Student: The target is a bacterial NRDE family protein: MCLISLNWRAHARYELVLVANRDEFHHRPTAAADWWADAPDVFGGRDLSQGGGWLAVSRQRRLAAVTNVRRMVQPDANAPSRGALVADFMRSTQSAAEFAKRLRGRADAYAGFNLLLYDGESLLYTTNHDGFHSERLTPGIHAVSNASLDTPWPKLVRLRDRMSSWTEQAQTDDAALFAALADDQIADDAALPDTGVGLELERLLSPAFIRGPQYGTRACSVIALSTDGTLQFSERRFGPGGSALGETRESFSTILRS

The starting nanobody, numbered sequentially, is: QVQLQESGGGLVQAGDSLRLSCTTSGSTSNILAMGWFRQAPGEEREFGASIYFDGDTEYADSVKGRFTISRDNAKNTVYLQMNSLKAEDTAVYYCAAGKTRSPDTREFYDYWGQGTQVTVSS

The predicted pose of the binder on its target:
Amino acid sequence: MCLISLNWRAHARYELVLVANRDEFHHRPTAAADWWADAPDVFGGRDLSQGGGWLAVSRQRRLAAVTNVRRMVQPDANAPSRGALVADFMRSTQSAAEFAKRLRGRADAYAGFNLLLYDGESLLYTTNHDGFHSERLTPGIHAVSNASLDTPWPKLVRLRDRMSSWTEQAQTDDAALFAALADDQIADDAALPDTGVGLELERLLSPAFIRGPQYGTRACSVIALSTDGTLQFSERRFGPGGSALGETRESFSTILRS
Amino acid sequence: QVQLQESGGGLVQAGDSLRLSCTTSGSTSNILAMGWFRQAPGEEREFGASIYFDGDTEYADSVKGRFTISRDNAKNTVYLQMNSLKAEDTAVYYCAAGKTRSPDTREFYDYWGQGTQVTVSS
Repeated sequence: MCLISLNWRAHARYELVLVANRDEFHHRPTAAADWWADAPDVFGGRDLSQGGGWLAVSRQRRLAAVTNVRRMVQPDANAPSRGALVADFMRSTQSAAEFAKRLRGRADAYAGFNLLLYDGESLLYTTNHDGFHSERLTPGIHAVSNASLDTPWPKLVRLRDRMSSWTEQAQTDDAALFAALADDQIADDAALPDTGVGLELERLLSPAFIRGPQYGTRACSVIALSTDGTLQFSERRFGPGGSALGETRESFSTILRS
Repeated sequence: QVQLQESGGGLVQAGDSLRLSCTTSGSTSNILAMGWFRQAPGEEREFGASIYFDGDTEYADSVKGRFTISRDNAKNTVYLQMNSLKAEDTAVYYCAAGKTRSPDTREFYDYWGQGTQVTVSS
């Protein structure tokens, strides 16, 4: 997962709206979003090489999403999958705060990550980038890519601004949100981050939608949790060069545990 | 135009460890991944391990837990630490690099080293 923007309790009709792009190597096996065979109340895509996920929701009104931090730092040789963090939270009944507290003691074993955790009450941002920390998000518009929360990379700013406009106009259709995720404009060199990967790769990675032949956007996802607890999950899938490979739409009622 | 040079091969006994190095030179920008492949006599070249631009790694099942790929960007060098070596690990080991390329090519790794021989005696 490489880019997320979200509306947290700032839209009259929605508790949470989350939009996300998963960028990945095209050769990595991935399952389309579906109910998980090993956790039947969990819905999301699966990383078939590691068995984890990048974005998942549940009938118990839980959500988890992870982005990788882009930096040229070597992780531990046996680093666990960051996608396992999504699966672990989605299978558990812990609050987001309890999960984050338990993660602190083992977070350094992972490569750099940003983790968004929704437990039906709170939305937490947790990261091991520049030391482990966790924070409860305040109502509003947030975004994260492959650096810290709200770090103003060109794609992050553009997506966050379009989420803000969508919210201010009280929109409820996802067509504008998918259009925002389809933004393939390469940023000007002066605005590019320097993560150590080199200028040409910083250009390739700069748009929200990446169209590389080996590496690119594999999924665009829109999640909308209505204030009445109805959840809509929409995923559009893409192959090399941005070729369309299909779409999944799912809608279901969620139930908080009593 | 990336040039790759492997070093560190040799003859070792089963159970020993060995560390291979791959130094990159030339045009090193836009490297998406560095990898190690191996080829035993009479066999096809097989994937061993990769390290990606974001630090993620990938291993073939046959080497998971025994081999470790790592990178030192200051030295433009990628390493393969091979522990608990077995006779079946005997092969020529090739370093490979994948860069961004035109959409017309379907091969992920575009650049290859000359190879270094690893021989594991029992």

Tutor: Every structure and binding effect here is computed rather than measured.

Student: The first trial is F53W. The binder's Phe53, in CDR2, packs against target Phe25, Arg70, Leu201, Leu205 and Tyr215. True or false: predicted binding changes very little.

Tutor: False; it deteriorates, and no reliable pose emerges. Tryptophan may be too bulky to settle into this largely hydrophobic pocket without disturbing its surroundings.

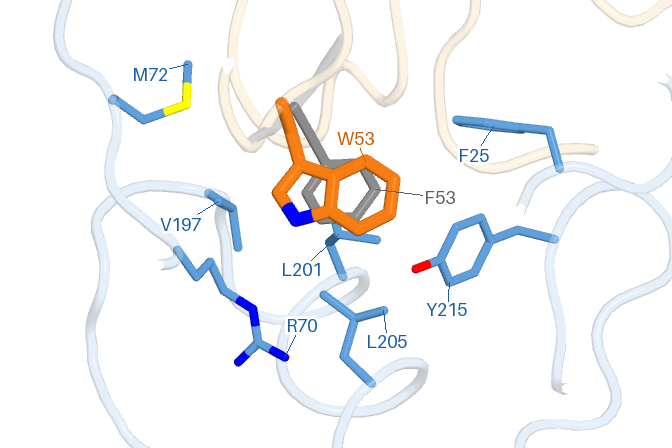
F53W near target Phe25, Leu201 and Tyr215, with the old side chain gray, the new one orange and target residues blue. In every panel, a dashed line is a polar contact in that particular model; the text follows the consensus of the predictions, so the two can differ.

Student: Does Y52R/F53L strengthen or weaken the modelled complex? Both CDR2 rings rest on target Phe25.

Tutor: It weakens it in the prediction, leaving the pose uncertain. Leucine may underfill the pocket, or arginine may be too long for its site.

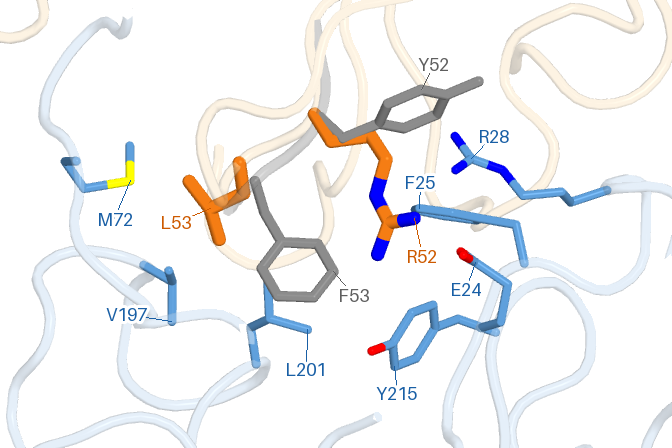
Y52R/F53L overlaid on the earlier pose, near target Phe25 and Leu201.

Student: Might Y52E/R101T be expected to bind more poorly? Tyr52 leans on target Phe25, while CDR3's Arg101 grazes target Gln214.

Tutor: Yes, poorer binding is expected, with no dependable pose. Glutamate might reach too close to the target's acidic Glu24, though neither mutation is isolated.

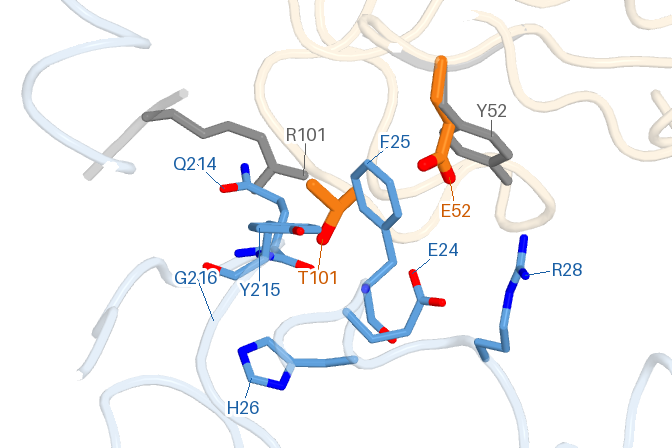
Y52E/R101T overlaid on the earlier pose, near target Glu24, Phe25 and Gln214.

Student: CDR1's Ser29 brushes target Glu200, CDR2's Asp56 forms a salt bridge with target Arg82, and Arg101 grazes target Gln214. So if I introduce S29H/D56V/R101T, does computed binding go down?

Tutor: No, predicted binding holds steady, and the starting design stays. His29 packs against target Glu200, Val56 loses the bridge, and Thr101 has no lasting contact. Gains and losses may cancel. Tolerance of Thr101 here casts suspicion on Glu52 in the previous trial.

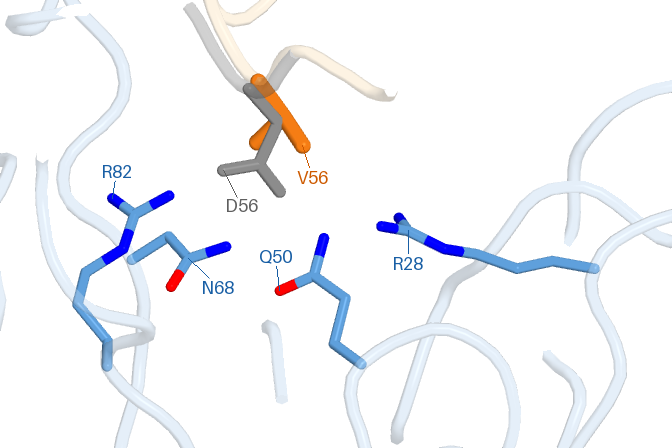
D56V near target Arg28 and Arg82.

Student: Give me a call on L32I/F53N: keep, cut, or indifferent? CDR1's Leu32 contacts target Phe25, Leu201 and Gln214, and Phe53 fills its pocket.

Tutor: Cut; modelled binding worsens and the pose is unresolved. Small, polar asparagine probably suits the pocket poorly, though isoleucine's different branching could contribute.

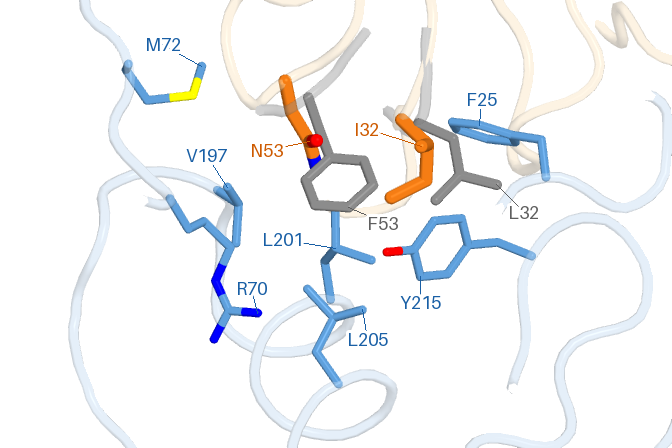
L32I/F53N overlaid on the earlier pose, near target Phe25, Leu201 and Leu205.

Student: Ser29 skims target Glu200, and CDR3's Arg106 has no stable target contact. True or false: S29D/R106G changes modelled binding very little.

Tutor: False; predicted binding improves, making this the running best. Asp56 gains a salt bridge with target Arg28. Yet Asp29 sits near a like charge, target Glu200, and Gly106 makes no lasting contact, so the mutated residues' own contacts don't explain the gain.

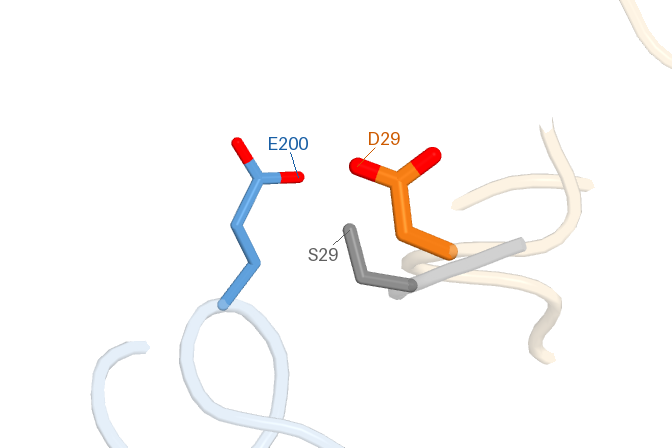
S29D beside target Glu200.

Student: Does Y52R/D54P/G55E strengthen or weaken the predicted complex? Tyr52 now contacts target Phe25, His27 and Arg28. Further along CDR2, Asp54 grazes target Asn68 and Arg71, and Gly55 grazes target Pro75.

Tutor: It weakens it greatly in the model, with no trustworthy pose. Adding proline and removing glycine could distort the loop, and Arg52 may be repelled by target Arg28.

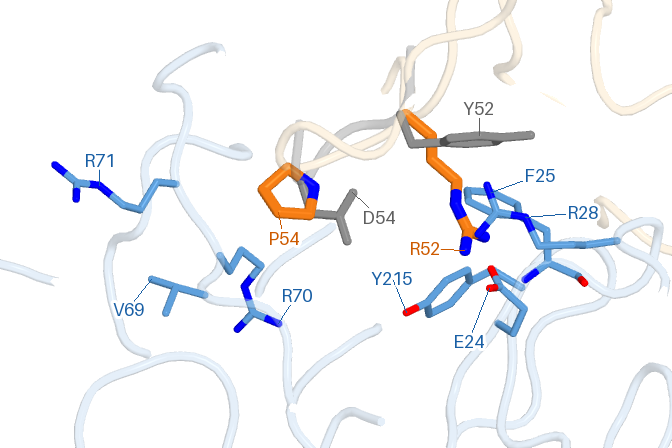
Y52R/D54P overlaid on the earlier pose, near target Phe25, Arg28 and Arg71.

Student: Is D56R/K99R/S102Y predicted to bind more poorly? Asp56 pairs with target Arg28 and Arg82. In CDR3, Lys99 brushes target Gln214 and Ser102 rests on target Pro213.

Tutor: Yes, much poorer binding is expected, and the pose is uncertain. Neutral valine was tolerated at 56, but a positive charge facing two arginines plausibly is not. The CDR3 mutations may share the blame.

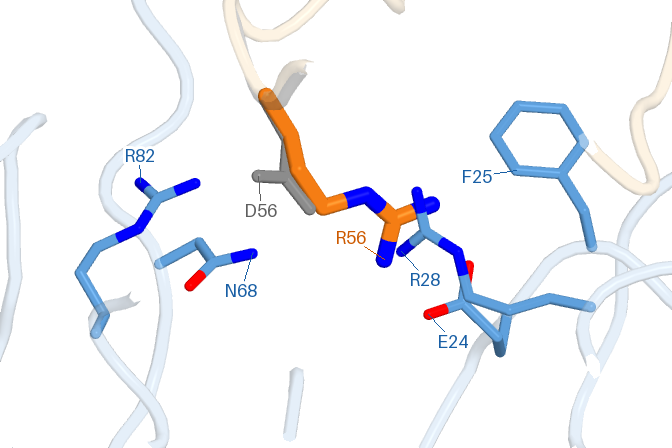
D56R overlaid on the earlier pose, near target Arg28 and Arg82.

Student: Phe53 sits in its pocket, and CDR3's Phe108 contacts target Phe25, His27 and Gln214. If I introduce F53Q/F108Q, does computed binding go down?

Tutor: Yes, predicted binding drops sharply, without a convincing pose. Two polar amides probably cannot replace the hydrophobic packing around target Phe25.

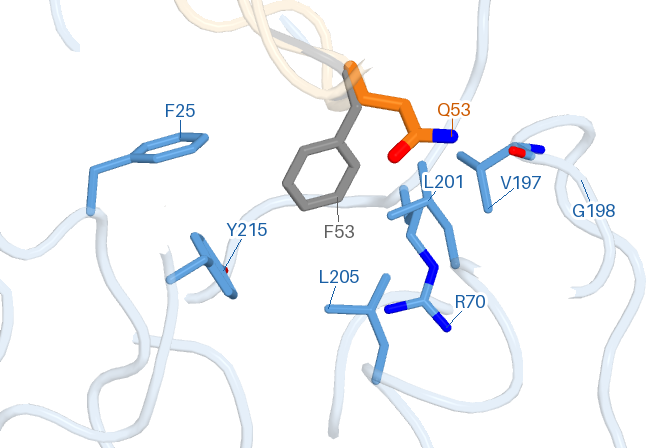
F53Q overlaid on the earlier pose, near target Phe25, Leu201 and Tyr215.

Student: Keep, cut, or indifferent on Y52D? The tyrosine lies against target Phe25, His27 and Arg28.

Tutor: Keep; computed binding improves greatly, giving a new running best. Asp52 still contacts target Phe25, despite lying near the like charge of target Glu24. CDR1's Asn30 trades its hydrogen bond to the side chain of target Glu200 for backbone bonds to target Val197 and Leu199. A short side chain may let the binder settle in a way that tyrosine, arginine and glutamate do not.

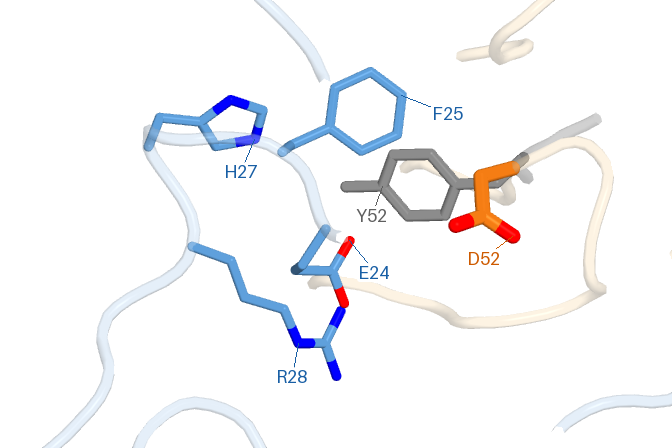
Y52D near target Glu24, Phe25, His27 and Arg28.

Student: Leu32 contacts target Phe25 and Leu201, Asp54 now hydrogen-bonds to target Asn68 and Arg82, and Arg101 skims target Glu200. True or false: L32F/D54G/R101M changes modelled binding very little.

Tutor: False; predicted binding deteriorates badly, and no firm pose appears. Phe32 may crowd the hydrophobic patch, while Gly54 has no side chain to bond with target Asn68.

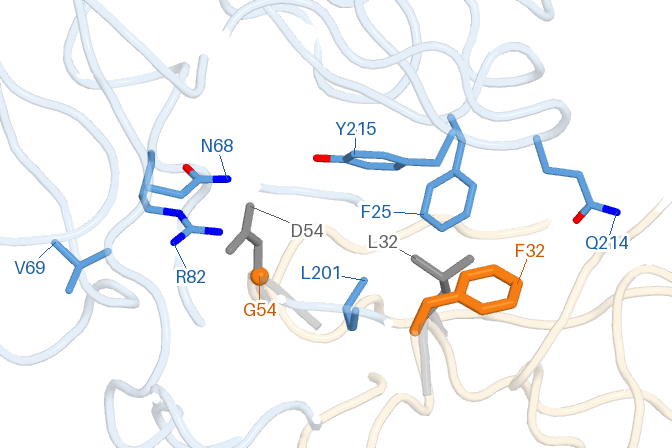
L32F/D54G overlaid on the earlier pose, near target Phe25, Asn68 and Leu201.

Student: Does R101S alone strengthen or weaken the predicted complex? The arginine only brushes target Glu200.

Tutor: It does neither in the model, so Arg101 stays. Serine makes the same glancing contact, suggesting this side chain contributes little.

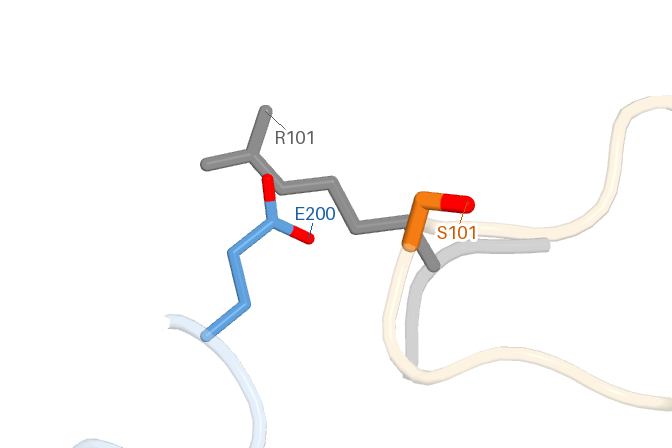
R101S beside target Glu200.

Student: Might T100P/P103S/F108L, all in CDR3, be expected to bind more poorly? Thr100 hydrogen-bonds to target Glu200 and touches target Leu201, Pro103 has no lasting contact, and Phe108 meets target Phe25 and Gln214.

Tutor: No; it is predicted to bind better and becomes the running best. Pro100 packs against target Leu204, Ser103 grazes target Pro213, and Leu108 keeps both partners. Leu32, Lys99 and Arg101 all gain contacts with target Gln214. Moving the proline may reshape the loop favorably, but no single mutation can be credited.

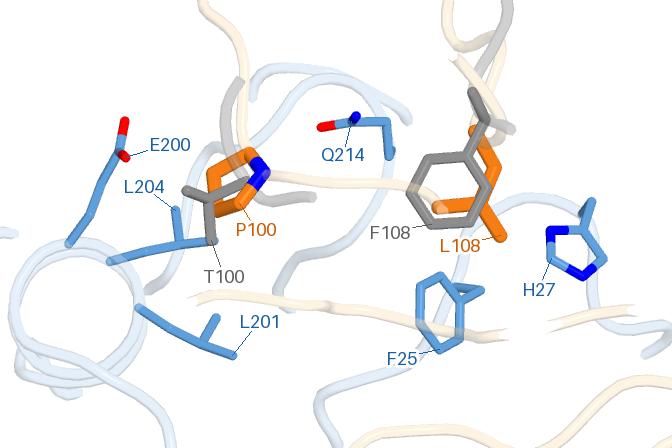
T100P/F108L near target Phe25, Leu204 and Gln214.

Student: Asp52 touches target Phe25 and lies near target Glu24. If I introduce D52N, does predicted binding go down?

Tutor: No, modelled binding holds steady, and Asp52 stays. Asparagine keeps the packing and removes the like-charge pairing, while Arg101 loses its packing against target Gln214. Size seems to matter more than charge at 52.

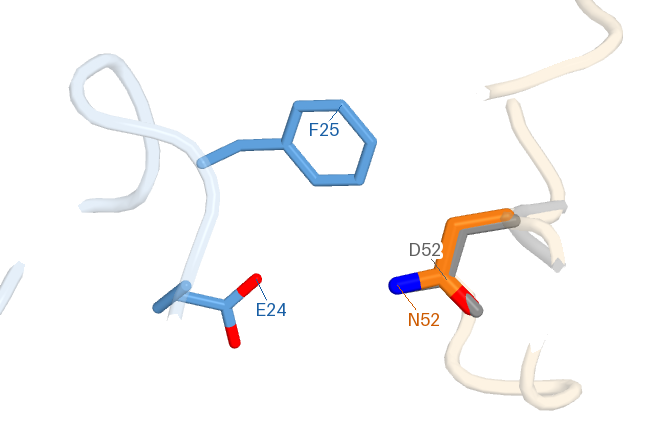
D52N near target Glu24 and Phe25.

Student: What is your call on N30L/F53L/R101I? Asn30 hydrogen-bonds to the target backbone at Val197 and Leu199 through Leu201, Phe53 occupies its pocket, and Arg101 rests on target Gln214.

Tutor: Cut; predicted binding worsens severely, with no credible pose. Leucine's side chain cannot make hydrogen bonds at 30 and probably leaves space at 53, though the effects are not separated.

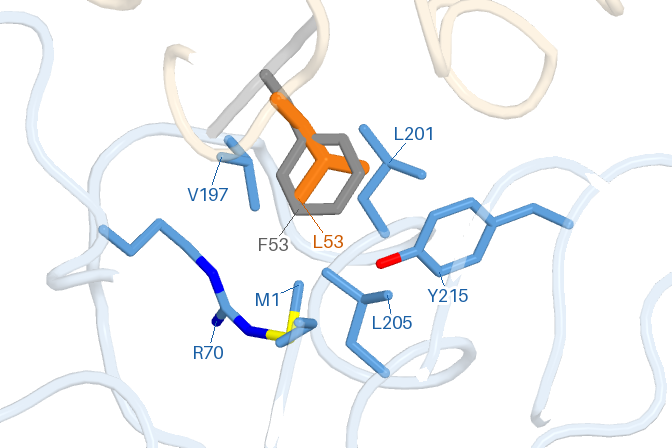
F53L overlaid on the earlier pose, near target Leu201, Leu205 and Tyr215.

Student: CDR1's Ile31 grazes target Val197 and Leu201, Phe53 contacts target Arg70, Leu201, Leu205 and Tyr215, and Leu108 meets target Phe25 and Gln214. True or false: I31P/F53W/L108F changes predicted binding very little.

Tutor: False; computed binding deteriorates greatly. Pro31 brushes target Leu201, Trp53 adds target Phe25 and Val197, Phe108 adds target His27, and Lys99 gains a salt bridge with target Glu200. But Asn30 loses its bonds to the backbone of target Leu199 and Glu200. The neighboring proline or the bulky tryptophan may dislodge it, outweighing the extra contacts.

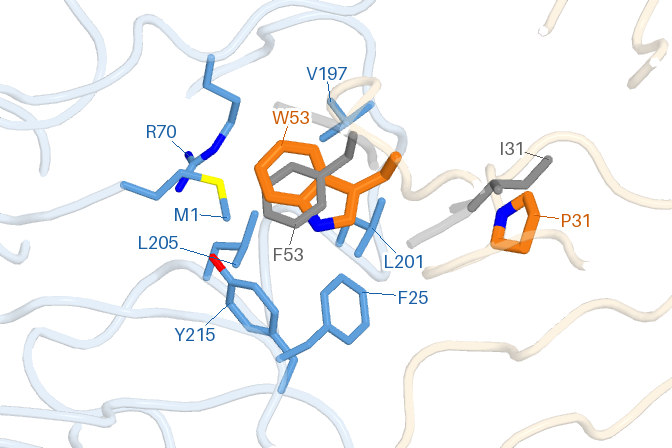
I31P/F53W near target Val197, Leu201 and Tyr215.

Student: Which design is best overall?

Tutor: The one carrying S29D/Y52D/T100P/P103S/R106G/F108L, which has a confidently modelled interface and is predicted to bind far better than the start: QVQLQESGGGLVQAGDSLRLSCTTSGSTDNILAMGWFRQAPGEEREFGASIDFDGDTEYADSVKGRFTISRDNAKNTVYLQMNSLKAEDTAVYYCAAGKPRSSDTGELYDYWGQGTQVTVSS

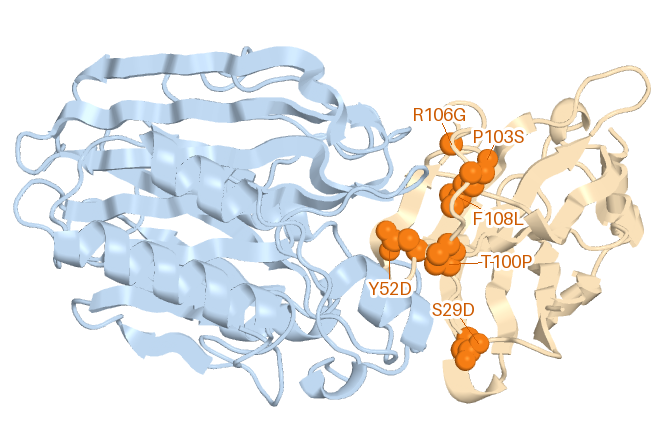
The final complex, with the target pale blue, the binder pale orange and side chains that differ from the start as orange spheres.

Student: What does this target want from a binder?

Tutor: The predictions favor a hydrophobic center with polar anchors around it. Phe53 fills the pocket of target Arg70, Leu201, Leu205 and Tyr215, Leu32 and Leu108 cover target Phe25 and Gln214, and Pro100 meets target Leu204. Asn30 supplies hydrogen bonds to the target backbone around Glu200, while Asp54 and Asp56 engage target Asn68 and Arg82. Position 52 does best with a short aspartate or asparagine, and 101 looks forgiving.

They disfavor replacing Phe53 and, less certainly because those mutations came in groups, long side chains at 52, positive charge at 56, and changes that disrupt the hydrogen bonds of Asn30 or Asp54.